The starting design is a 119-residue nanobody that sits over the active-site region of bacterial thioredoxin, mainly using CDR2 and CDR3.

Target: MGANTVAVTDATFKDQVLESNGPVLVDFWATWCGPCRMIAPVLEEIARDHSDKLTVAKVDVDENPGVARDYKIMSIPTMMLFENGKPTKTIVGVKGKAALMRDLDSVLGTNA

Starting nanobody: QVQLQESGGGLVQAGGSLRLSCAASERLSSIDAVGWYRQAPGKEREFVATISSSGFIAYADSVKGRFTISRDNAKNTVYLQMNSLKPEDTAVYYCAAIFTRRGENYKYWGQGTQVTVSS

This is the structural model for those sequences.
Amino acid sequence: MGANTVAVTDATFKDQVLESNGPVLVDFWATWCGPCRMIAPVLEEIARDHSDKLTVAKVDVDENPGVARDYKIMSIPTMMLFENGKPTKTIVGVKGKAALMRDLDSVLGTNA
Amino acid sequence: QVQLQESGGGLVQAGGSLRLSCAASERLSSIDAVGWYRQAPGKEREFVATISSSGFIAYADSVKGRFTISRDNAKNTVYLQMNSLKPEDTAVYYCAAIFTRRGENYKYWGQGTQVTVSS
Repeated sequence: MGANTVAVTDATFKDQVLESNGPVLVDFWATWCGPCRMIAPVLEEIARDHSDKLTVAKVDVDENPGVARDYKIMSIPTMMLFENGKPTKTIVGVKGKAALMRDLDSVLGTNA
Repeated sequence: QVQLQESGGGLVQAGGSLRLSCAASERLSSIDAVGWYRQAPGKEREFVATISSSGFIAYADSVKGRFTISRDNAKNTVYLQMNSLKPEDTAVYYCAAIFTRRGENYKYWGQGTQVTVSS
């Protein structure tokens, strides 16, 4: 678990994601997932650099199968952007930081 | 100790298909994940695909859309269906049984099966 991302569980998902005051990017991952490990540093950078606009949460699917099942996660890594308690975007697979930033443009507000 | 036996490798022309099998000596439900890795001559062993005991799947970017991993718990076997094969897929393919303890992964390897894709 990195310094800038938040571990979320089946028990805390409602409070930390669905009832969050701002947008939450949820990363579904597992320890055996090589590609998940490749994207983790990118997610930490985004979380650090944009903490005022976005929360990055991580859900271990082996430890938290309930949330993964509820959102029909079948392959990992999968990231879901939640806004106002609802999923608004799904990003499947590994992406570089530039591509992820484009997917997240709606919540990061690029012309500040 | 878990033992794994790969089969299904061979020679195939580019664009062709092969199906690899990995038979385990233990029930698949007792193994946290089973993965396929490959090693081409002069290169390091690289990740191809993994399926967990709960059915979660991960693929390397280079094979996504062309390869499909699946399992049959009754036969203690994990499969890798490889479609649209390219010469760069040529490698020895290894099955690995993965066990996770305290957030760390421990792998037990099969002997490997050769896949050769001719142009």

Numbering is sequential along each chain rather than by an antibody scheme, and substitutions always refer to the binder. Binder residues Ala33, Thr50, Ser52, Phe56, Ile98 and Asn105 surround target Trp32. Alongside, binder Ile57 forms backbone hydrogen bonds with target Met74 and Ile76. All structures and effects described here are computed predictions, untested by experiment.

## Round 1

In p.Ile57Leu/p.Tyr59Asn, the backbone-paired isoleucine changes along with a tyrosine that grazes target Pro35. Predicted affinity is essentially unchanged, and the starting design stays. Leu57 keeps the pairing, as expected for main-chain bonds, and adds contact with target Ser75, while Asn59 remains peripheral.

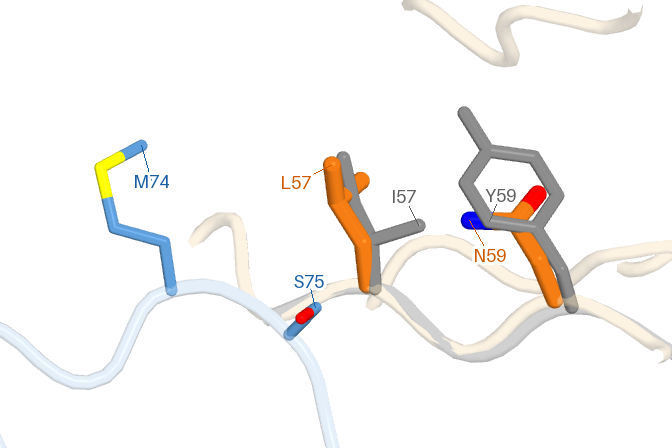
The p.Ile57Leu/p.Tyr59Asn substitutions near target Met74 and Ser75, with old side chains gray, new ones orange and target residues blue. Only one of the repeated predictions is pictured each time, with dashes for its possible hydrogen bonds; a bond that most other predictions lack is treated as absent in the text.

## Round 2

Next comes p.Phe56Leu/p.Asn105Leu. Phe56 lies against target Trp32, Val61, Ala68 and Ile73; Asn105 hydrogen-bonds to target Thr31 and touches Trp32. The variant ranks far lower and is dropped. It cannot be placed reliably on the target. Losing the asparagine's hydrogen bonds is a plausible cause, though neither substitution is isolated.

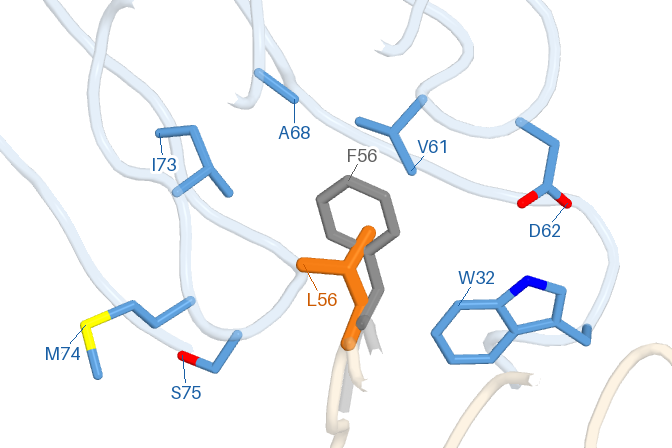
The p.Phe56Leu site among target Trp32, Val61, Ala68 and Ile73.

## Round 3

The pair p.Thr50Trp/p.Asn105Leu removes the same asparagine and a threonine resting on target Trp32. Predicted affinity falls sharply, so the starting design remains. No dependable binding mode emerges. Tryptophan may crowd Trp32, and leucine again has no polar group to offer Thr31.

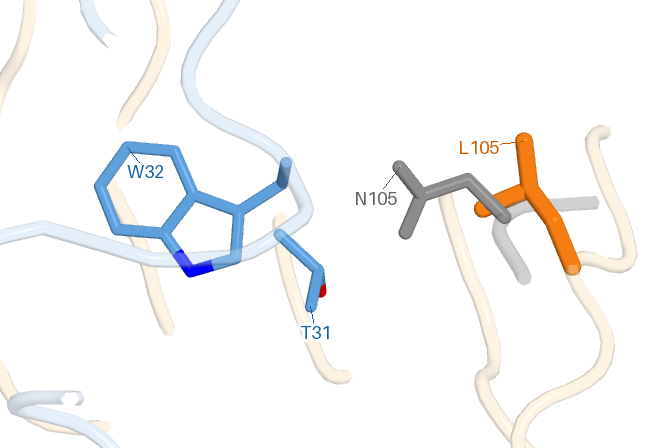
The p.Asn105Leu site beside target Thr31 and Trp32, with the variant laid onto the earlier design's pose.

## Round 4

With p.Phe56Leu/p.Tyr59Met, the residues replaced are the ring on the target's hydrophobic patch and the tyrosine near target Pro35. This is predicted to improve binding and becomes the best design so far. Leu56 retains target Trp32, Val61 and Ile73 and trades Ala68 for Met74; Met59 stays marginal. Binder Phe47 gains target Gly34 and binder Ala58 gains Trp32, while binder Asn105 loses some contacts. The interface may settle differently, but neither substitution can take sole credit. Since Leu56 is tolerated here, Leu105 looks the likelier problem in round 2.

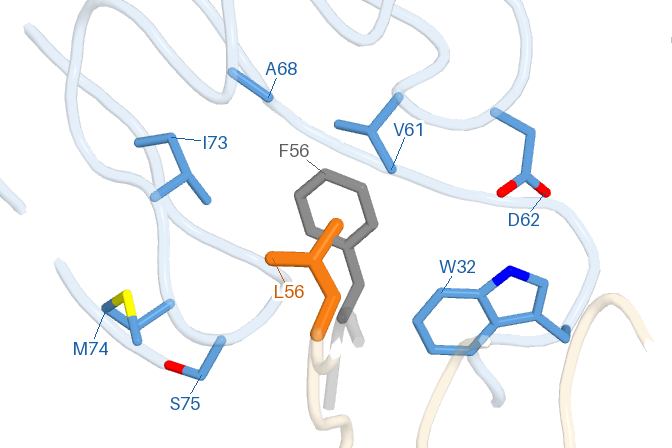
The p.Phe56Leu site with target Trp32, Val61, Ile73 and Met74.

## Round 5

Here p.Leu56Phe/p.Ala58Met restores the ring on the hydrophobic patch and enlarges an alanine tucked against target Trp32, Cys33 and Ile76. The predicted effect is strongly negative, and neither is kept. The binder's placement is uncertain. Phenylalanine fitted in the starting design, so suspicion falls on Met58 being too large.

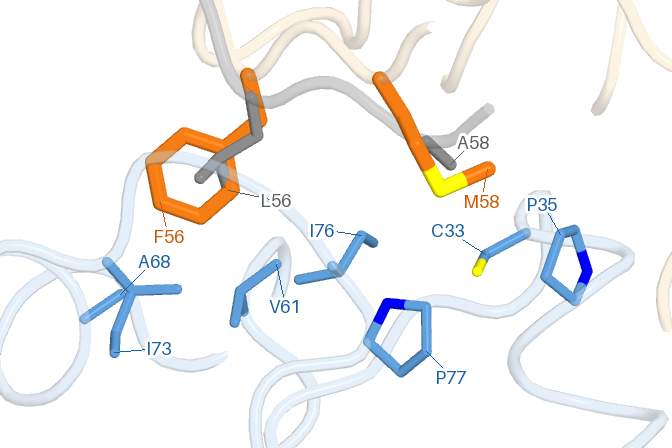
The p.Leu56Phe/p.Ala58Met substitutions near target Cys33, Val61, Ile73 and Ile76.

## Round 6

Both residues replaced in p.Ala33Trp/p.Leu56Val touch target Trp32, and the leucine also reaches Val61, Ile73 and Met74. Ranking far lower, the variant is discarded. Without a trustworthy structure, one can only infer that tryptophan overfills its space, that valine fits the patch poorly, or both.

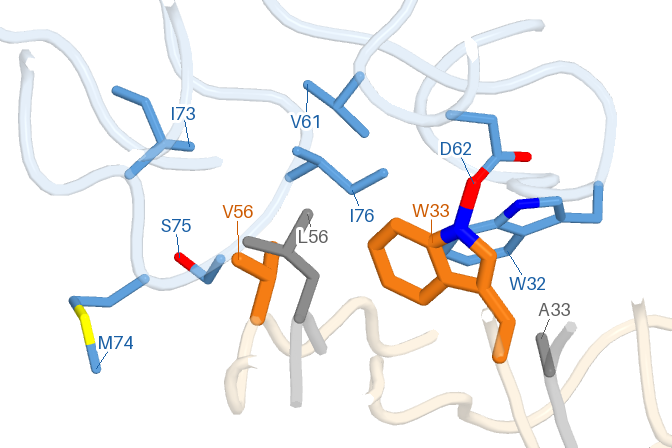
The p.Ala33Trp/p.Leu56Val substitutions around target Trp32, Val61 and Ile73.

## Round 7

In CDR3, p.Arg102Ala/p.Asn105Ser shortens an arginine that brushes target Glu63 and the asparagine bonded to the backbone of target Thr31. Predicted affinity is lower, and the round 4 design stays. Ala102 has no lasting contact, and Ser105 only skims Thr31. Serine may be too short to hold the hydrogen bond, and losing a positive charge near acidic residues could also matter.

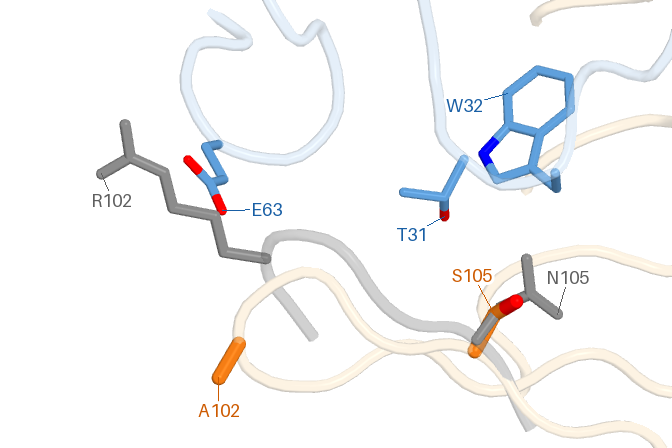
The p.Arg102Ala/p.Asn105Ser substitutions with target Thr31, Trp32 and Glu63.

## Round 8

The same arginine changes in p.Arg102Tyr/p.Gly103His, together with a glycine lightly touching target Thr31. The variant ranks about level and is not carried forward. Tyr102 still grazes Glu63, while His103 contacts target Trp29 and hydrogen-bonds to Asp60. The contacts do not explain why these additions bring no net gain.

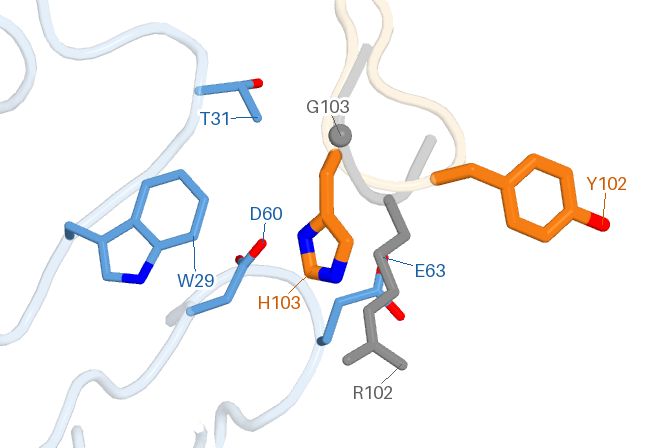
The p.Arg102Tyr/p.Gly103His substitutions near target Trp29, Asp60 and Glu63.

## Round 9

The substitutions p.Arg102Asn/p.Glu104Tyr replace residues at the fringes of target Glu63 and Thr31, respectively. They are predicted to impair binding and are set aside. Neither new residue engages the target consistently. Those faint contacts may have helped, or the loop's shape may have shifted.

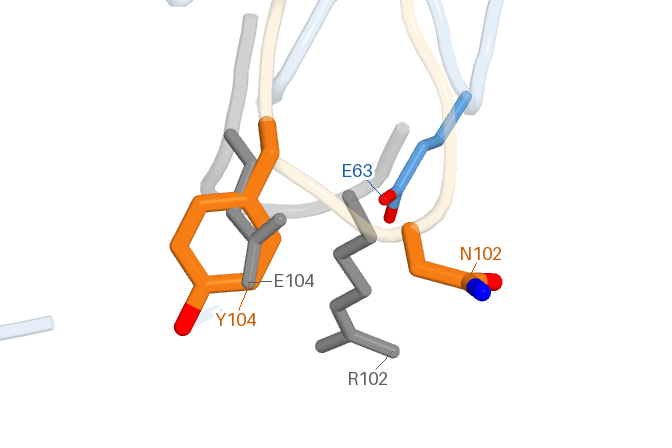
The p.Arg102Asn/p.Glu104Tyr substitutions with target Glu63.

## Round 10

Now p.Ile57Trp/p.Thr100Arg alters the backbone-paired position and a threonine just within reach of target Thr31, Trp32 and Asp62. Predicted affinity rises, making this the best design so far. Trp57 preserves the pairing and leans on target Ser75. Arg100 forms salt bridges with target Asp60, Asp62 and Glu63. Binder Thr50 also gains a hydrogen bond to the Trp32 backbone, and binder Asn105 regains one to Thr31. A long, positive side chain should suit this acidic cluster, although both substitutions may contribute.

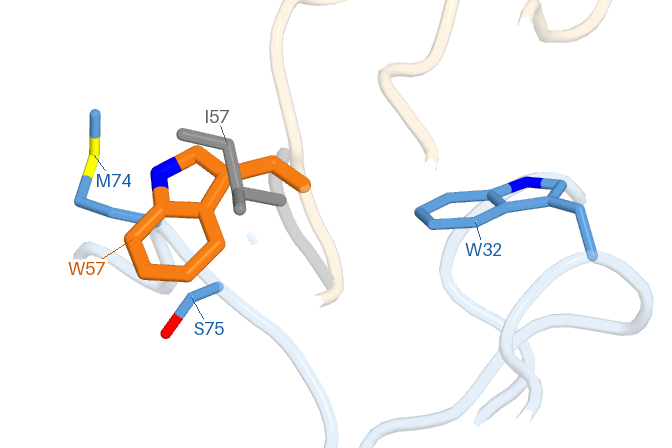
The p.Ile57Trp site beside target Trp32, Met74 and Ser75.

## Round 11

In p.Leu56Val/p.Arg100Phe, the leucine on the hydrophobic patch shrinks and the salt-bridging arginine becomes aromatic. Predicted affinity is much lower, and both are rejected. Val56 leaves its predecessor's partners for target Ser75 and Ile76. Phe100 touches target Trp32 and Asp62 but cannot form salt bridges, and binder Thr50 loses its hydrogen bond. Lost charge pairing and displaced packing probably share the blame.

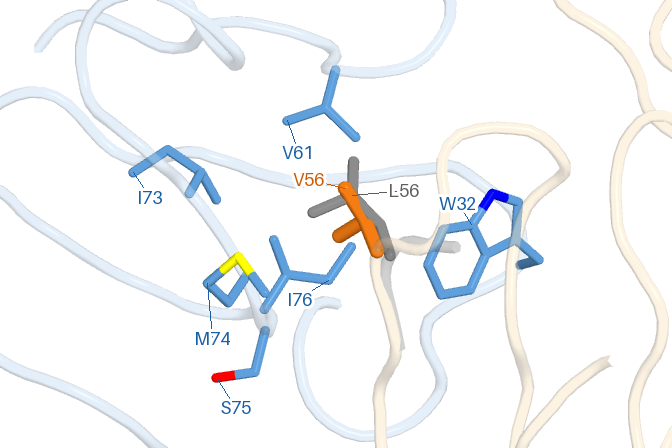
The p.Leu56Val site among target Trp32, Val61, Ser75 and Ile76.

## Round 12

The pair p.Ser54Arg/p.Leu56Gln replaces a serine with no stable target contact and the leucine against target Trp32, Val61, Ile73 and Met74. It ranks higher and becomes the best design so far. Arg54 forms a salt bridge with target Asp62 and rests on Pro65. Gln56 keeps most of the leucine's packing and hydrogen-bonds to the Ile73 backbone. The added charge pairing, the satisfied backbone group or both could explain the gain.

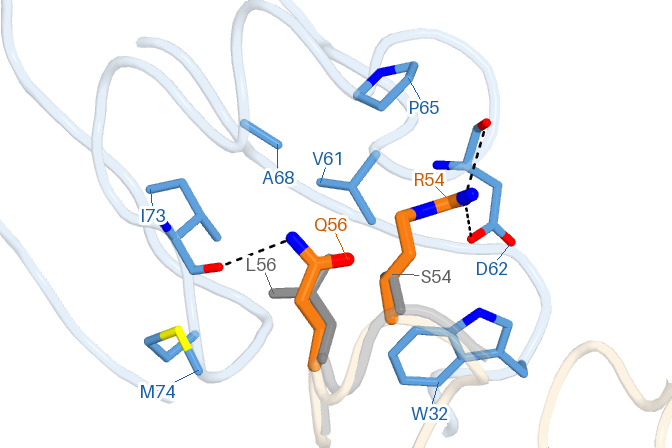
The p.Ser54Arg/p.Leu56Gln substitutions with target Trp32, Asp62, Pro65 and Ile73.

## Round 13

With p.Gly55Val/p.Arg100His, a glycine skimming target Met74 changes along with the arginine at the acidic cluster. The predicted effect is large and negative, so the round 12 design stays. Val55 adds no contact. His100 hydrogen-bonds to target Thr31, but the salt bridges disappear, and binder Ile98 loses Trp32. Shorter and mostly neutral, histidine seems a poor stand-in for arginine; valine may also strain the CDR2 turn.

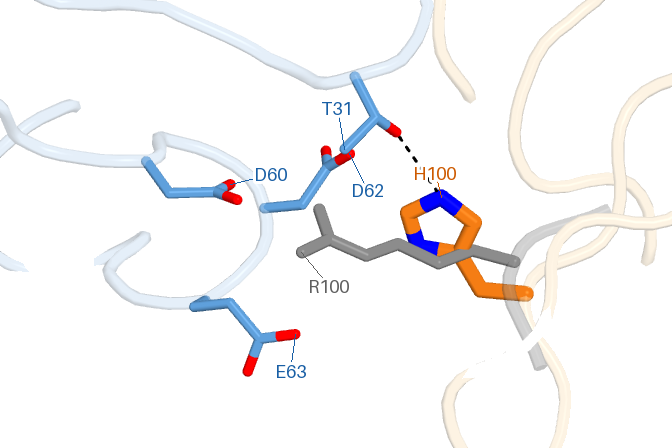
The p.Arg100His site near target Thr31, Asp60, Asp62 and Glu63.

## Round 14

Next, p.Gln56Leu/p.Ala58Leu removes the amide bonded to target Ile73 and enlarges the alanine against target Trp32, Cys33 and Ile76. Predicted affinity falls steeply, and the variant is dropped. Its orientation is unresolved. Leu56 was accommodated earlier, so crowding at position 58 is the likelier cause, echoing round 5.

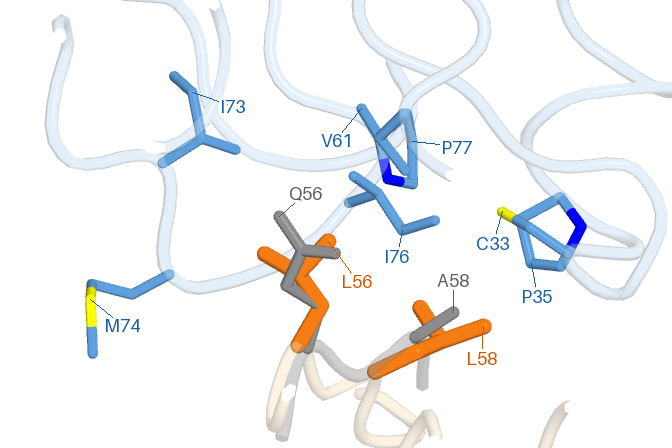
The p.Gln56Leu/p.Ala58Leu substitutions near target Cys33, Ile73 and Ile76.

## Round 15

In p.Asp32Ser/p.Trp57Val, a binder aspartate without a regular partner changes along with the tryptophan on target Ser75. This ranks lower and is not kept. Ser32 grazes target Trp32. Val57 maintains the backbone pairing but loses Ser75, and binder Thr50 no longer presses against Trp32. Reduced packing may be responsible, though gaining Ser75 contact brought no net benefit in round 1.

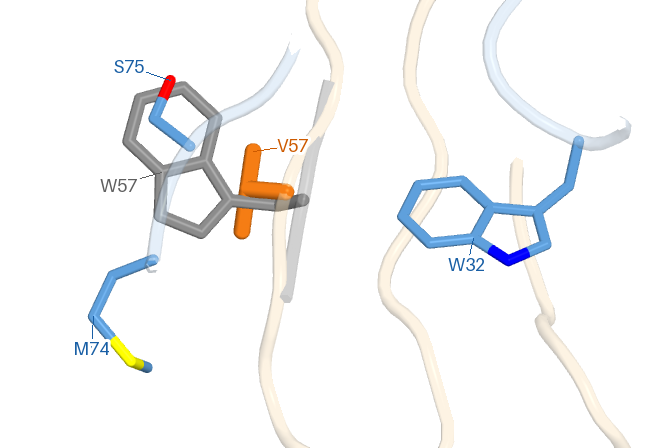
The p.Trp57Val site with target Trp32, Met74 and Ser75.

## Round 16

The substitutions p.Ser52Leu/p.Gln56Tyr enlarge residues bordering target Trp32, including the glutamine bonded to Ile73. They are predicted to impair binding severely and are discarded. The modelled complex is too uncertain to read contacts from, but excess bulk around Trp32 is a reasonable guess.

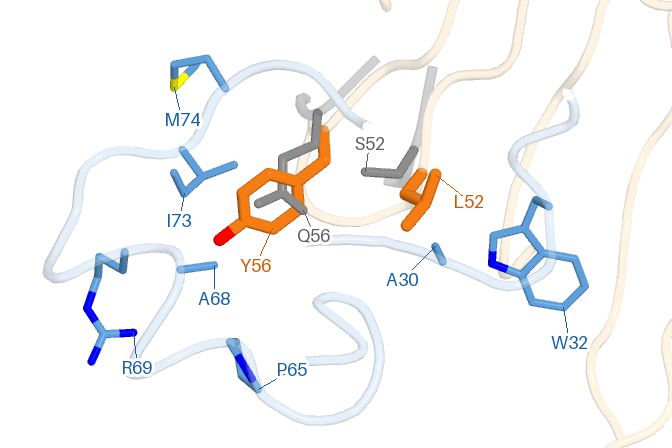
The p.Ser52Leu/p.Gln56Tyr substitutions among target Trp32, Ala68 and Ile73.

## Round 17

In p.Ala33Ile/p.Thr50Tyr, both original residues flank target Trp32, and the threonine also bonds to its backbone. The variant ranks far lower, leaving the best design so far unchanged. No convincing arrangement is found. As suspected in rounds 3 and 6, larger side chains here may fill the space Trp32 needs.

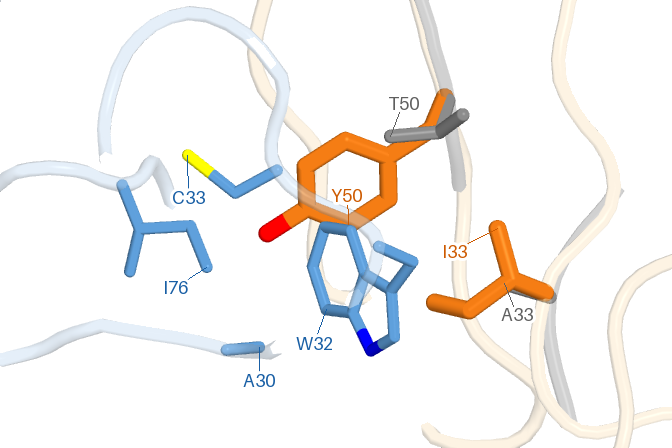
The p.Ala33Ile/p.Thr50Tyr substitutions near target Trp32 and Cys33, with the variant laid onto the earlier design's pose.

## What the predictions favor

The overall best is the round 12 design, which ranks far higher than the start and carries p.Ser54Arg/p.Phe56Gln/p.Ile57Trp/p.Tyr59Met/p.Thr100Arg.

Final nanobody: QVQLQESGGGLVQAGGSLRLSCAASERLSSIDAVGWYRQAPGKEREFVATISSRGQWAMADSVKGRFTISRDNAKNTVYLQMNSLKPEDTAVYYCAAIFRRRGENYKYWGQGTQVTVSS

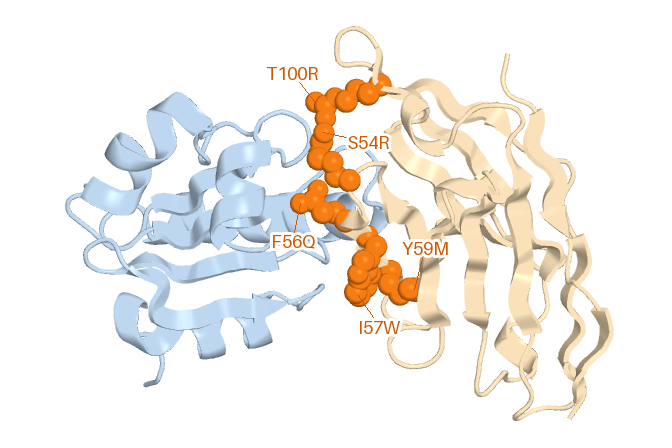
The final complex, with the target pale blue, the binder pale orange and side chains that differ from the start as orange spheres.

The predictions favor a binder that encloses target Trp32 while leaving it room, with small side chains at binder positions 33, 50, 52 and 58 and Ile98 alongside. At position 56, leucine or glutamine suits the neighboring hydrophobic patch, and glutamine adds a hydrogen bond to the target backbone. Position 57 pairs through its main chain with target Met74 and Ile76, with tryptophan also covering Ser75.

On the polar side, the models favor arginines at binder positions 100 and 54 facing the target's acidic cluster around Asp62, and binder Asn105 bonding to target Thr31. They disfavor bulk at the small positions around Trp32, valine at 56, and replacement of Arg100 or Asn105. Because substitutions came in pairs, these preferences are inferences, firmest where the same pattern recurs with different partners.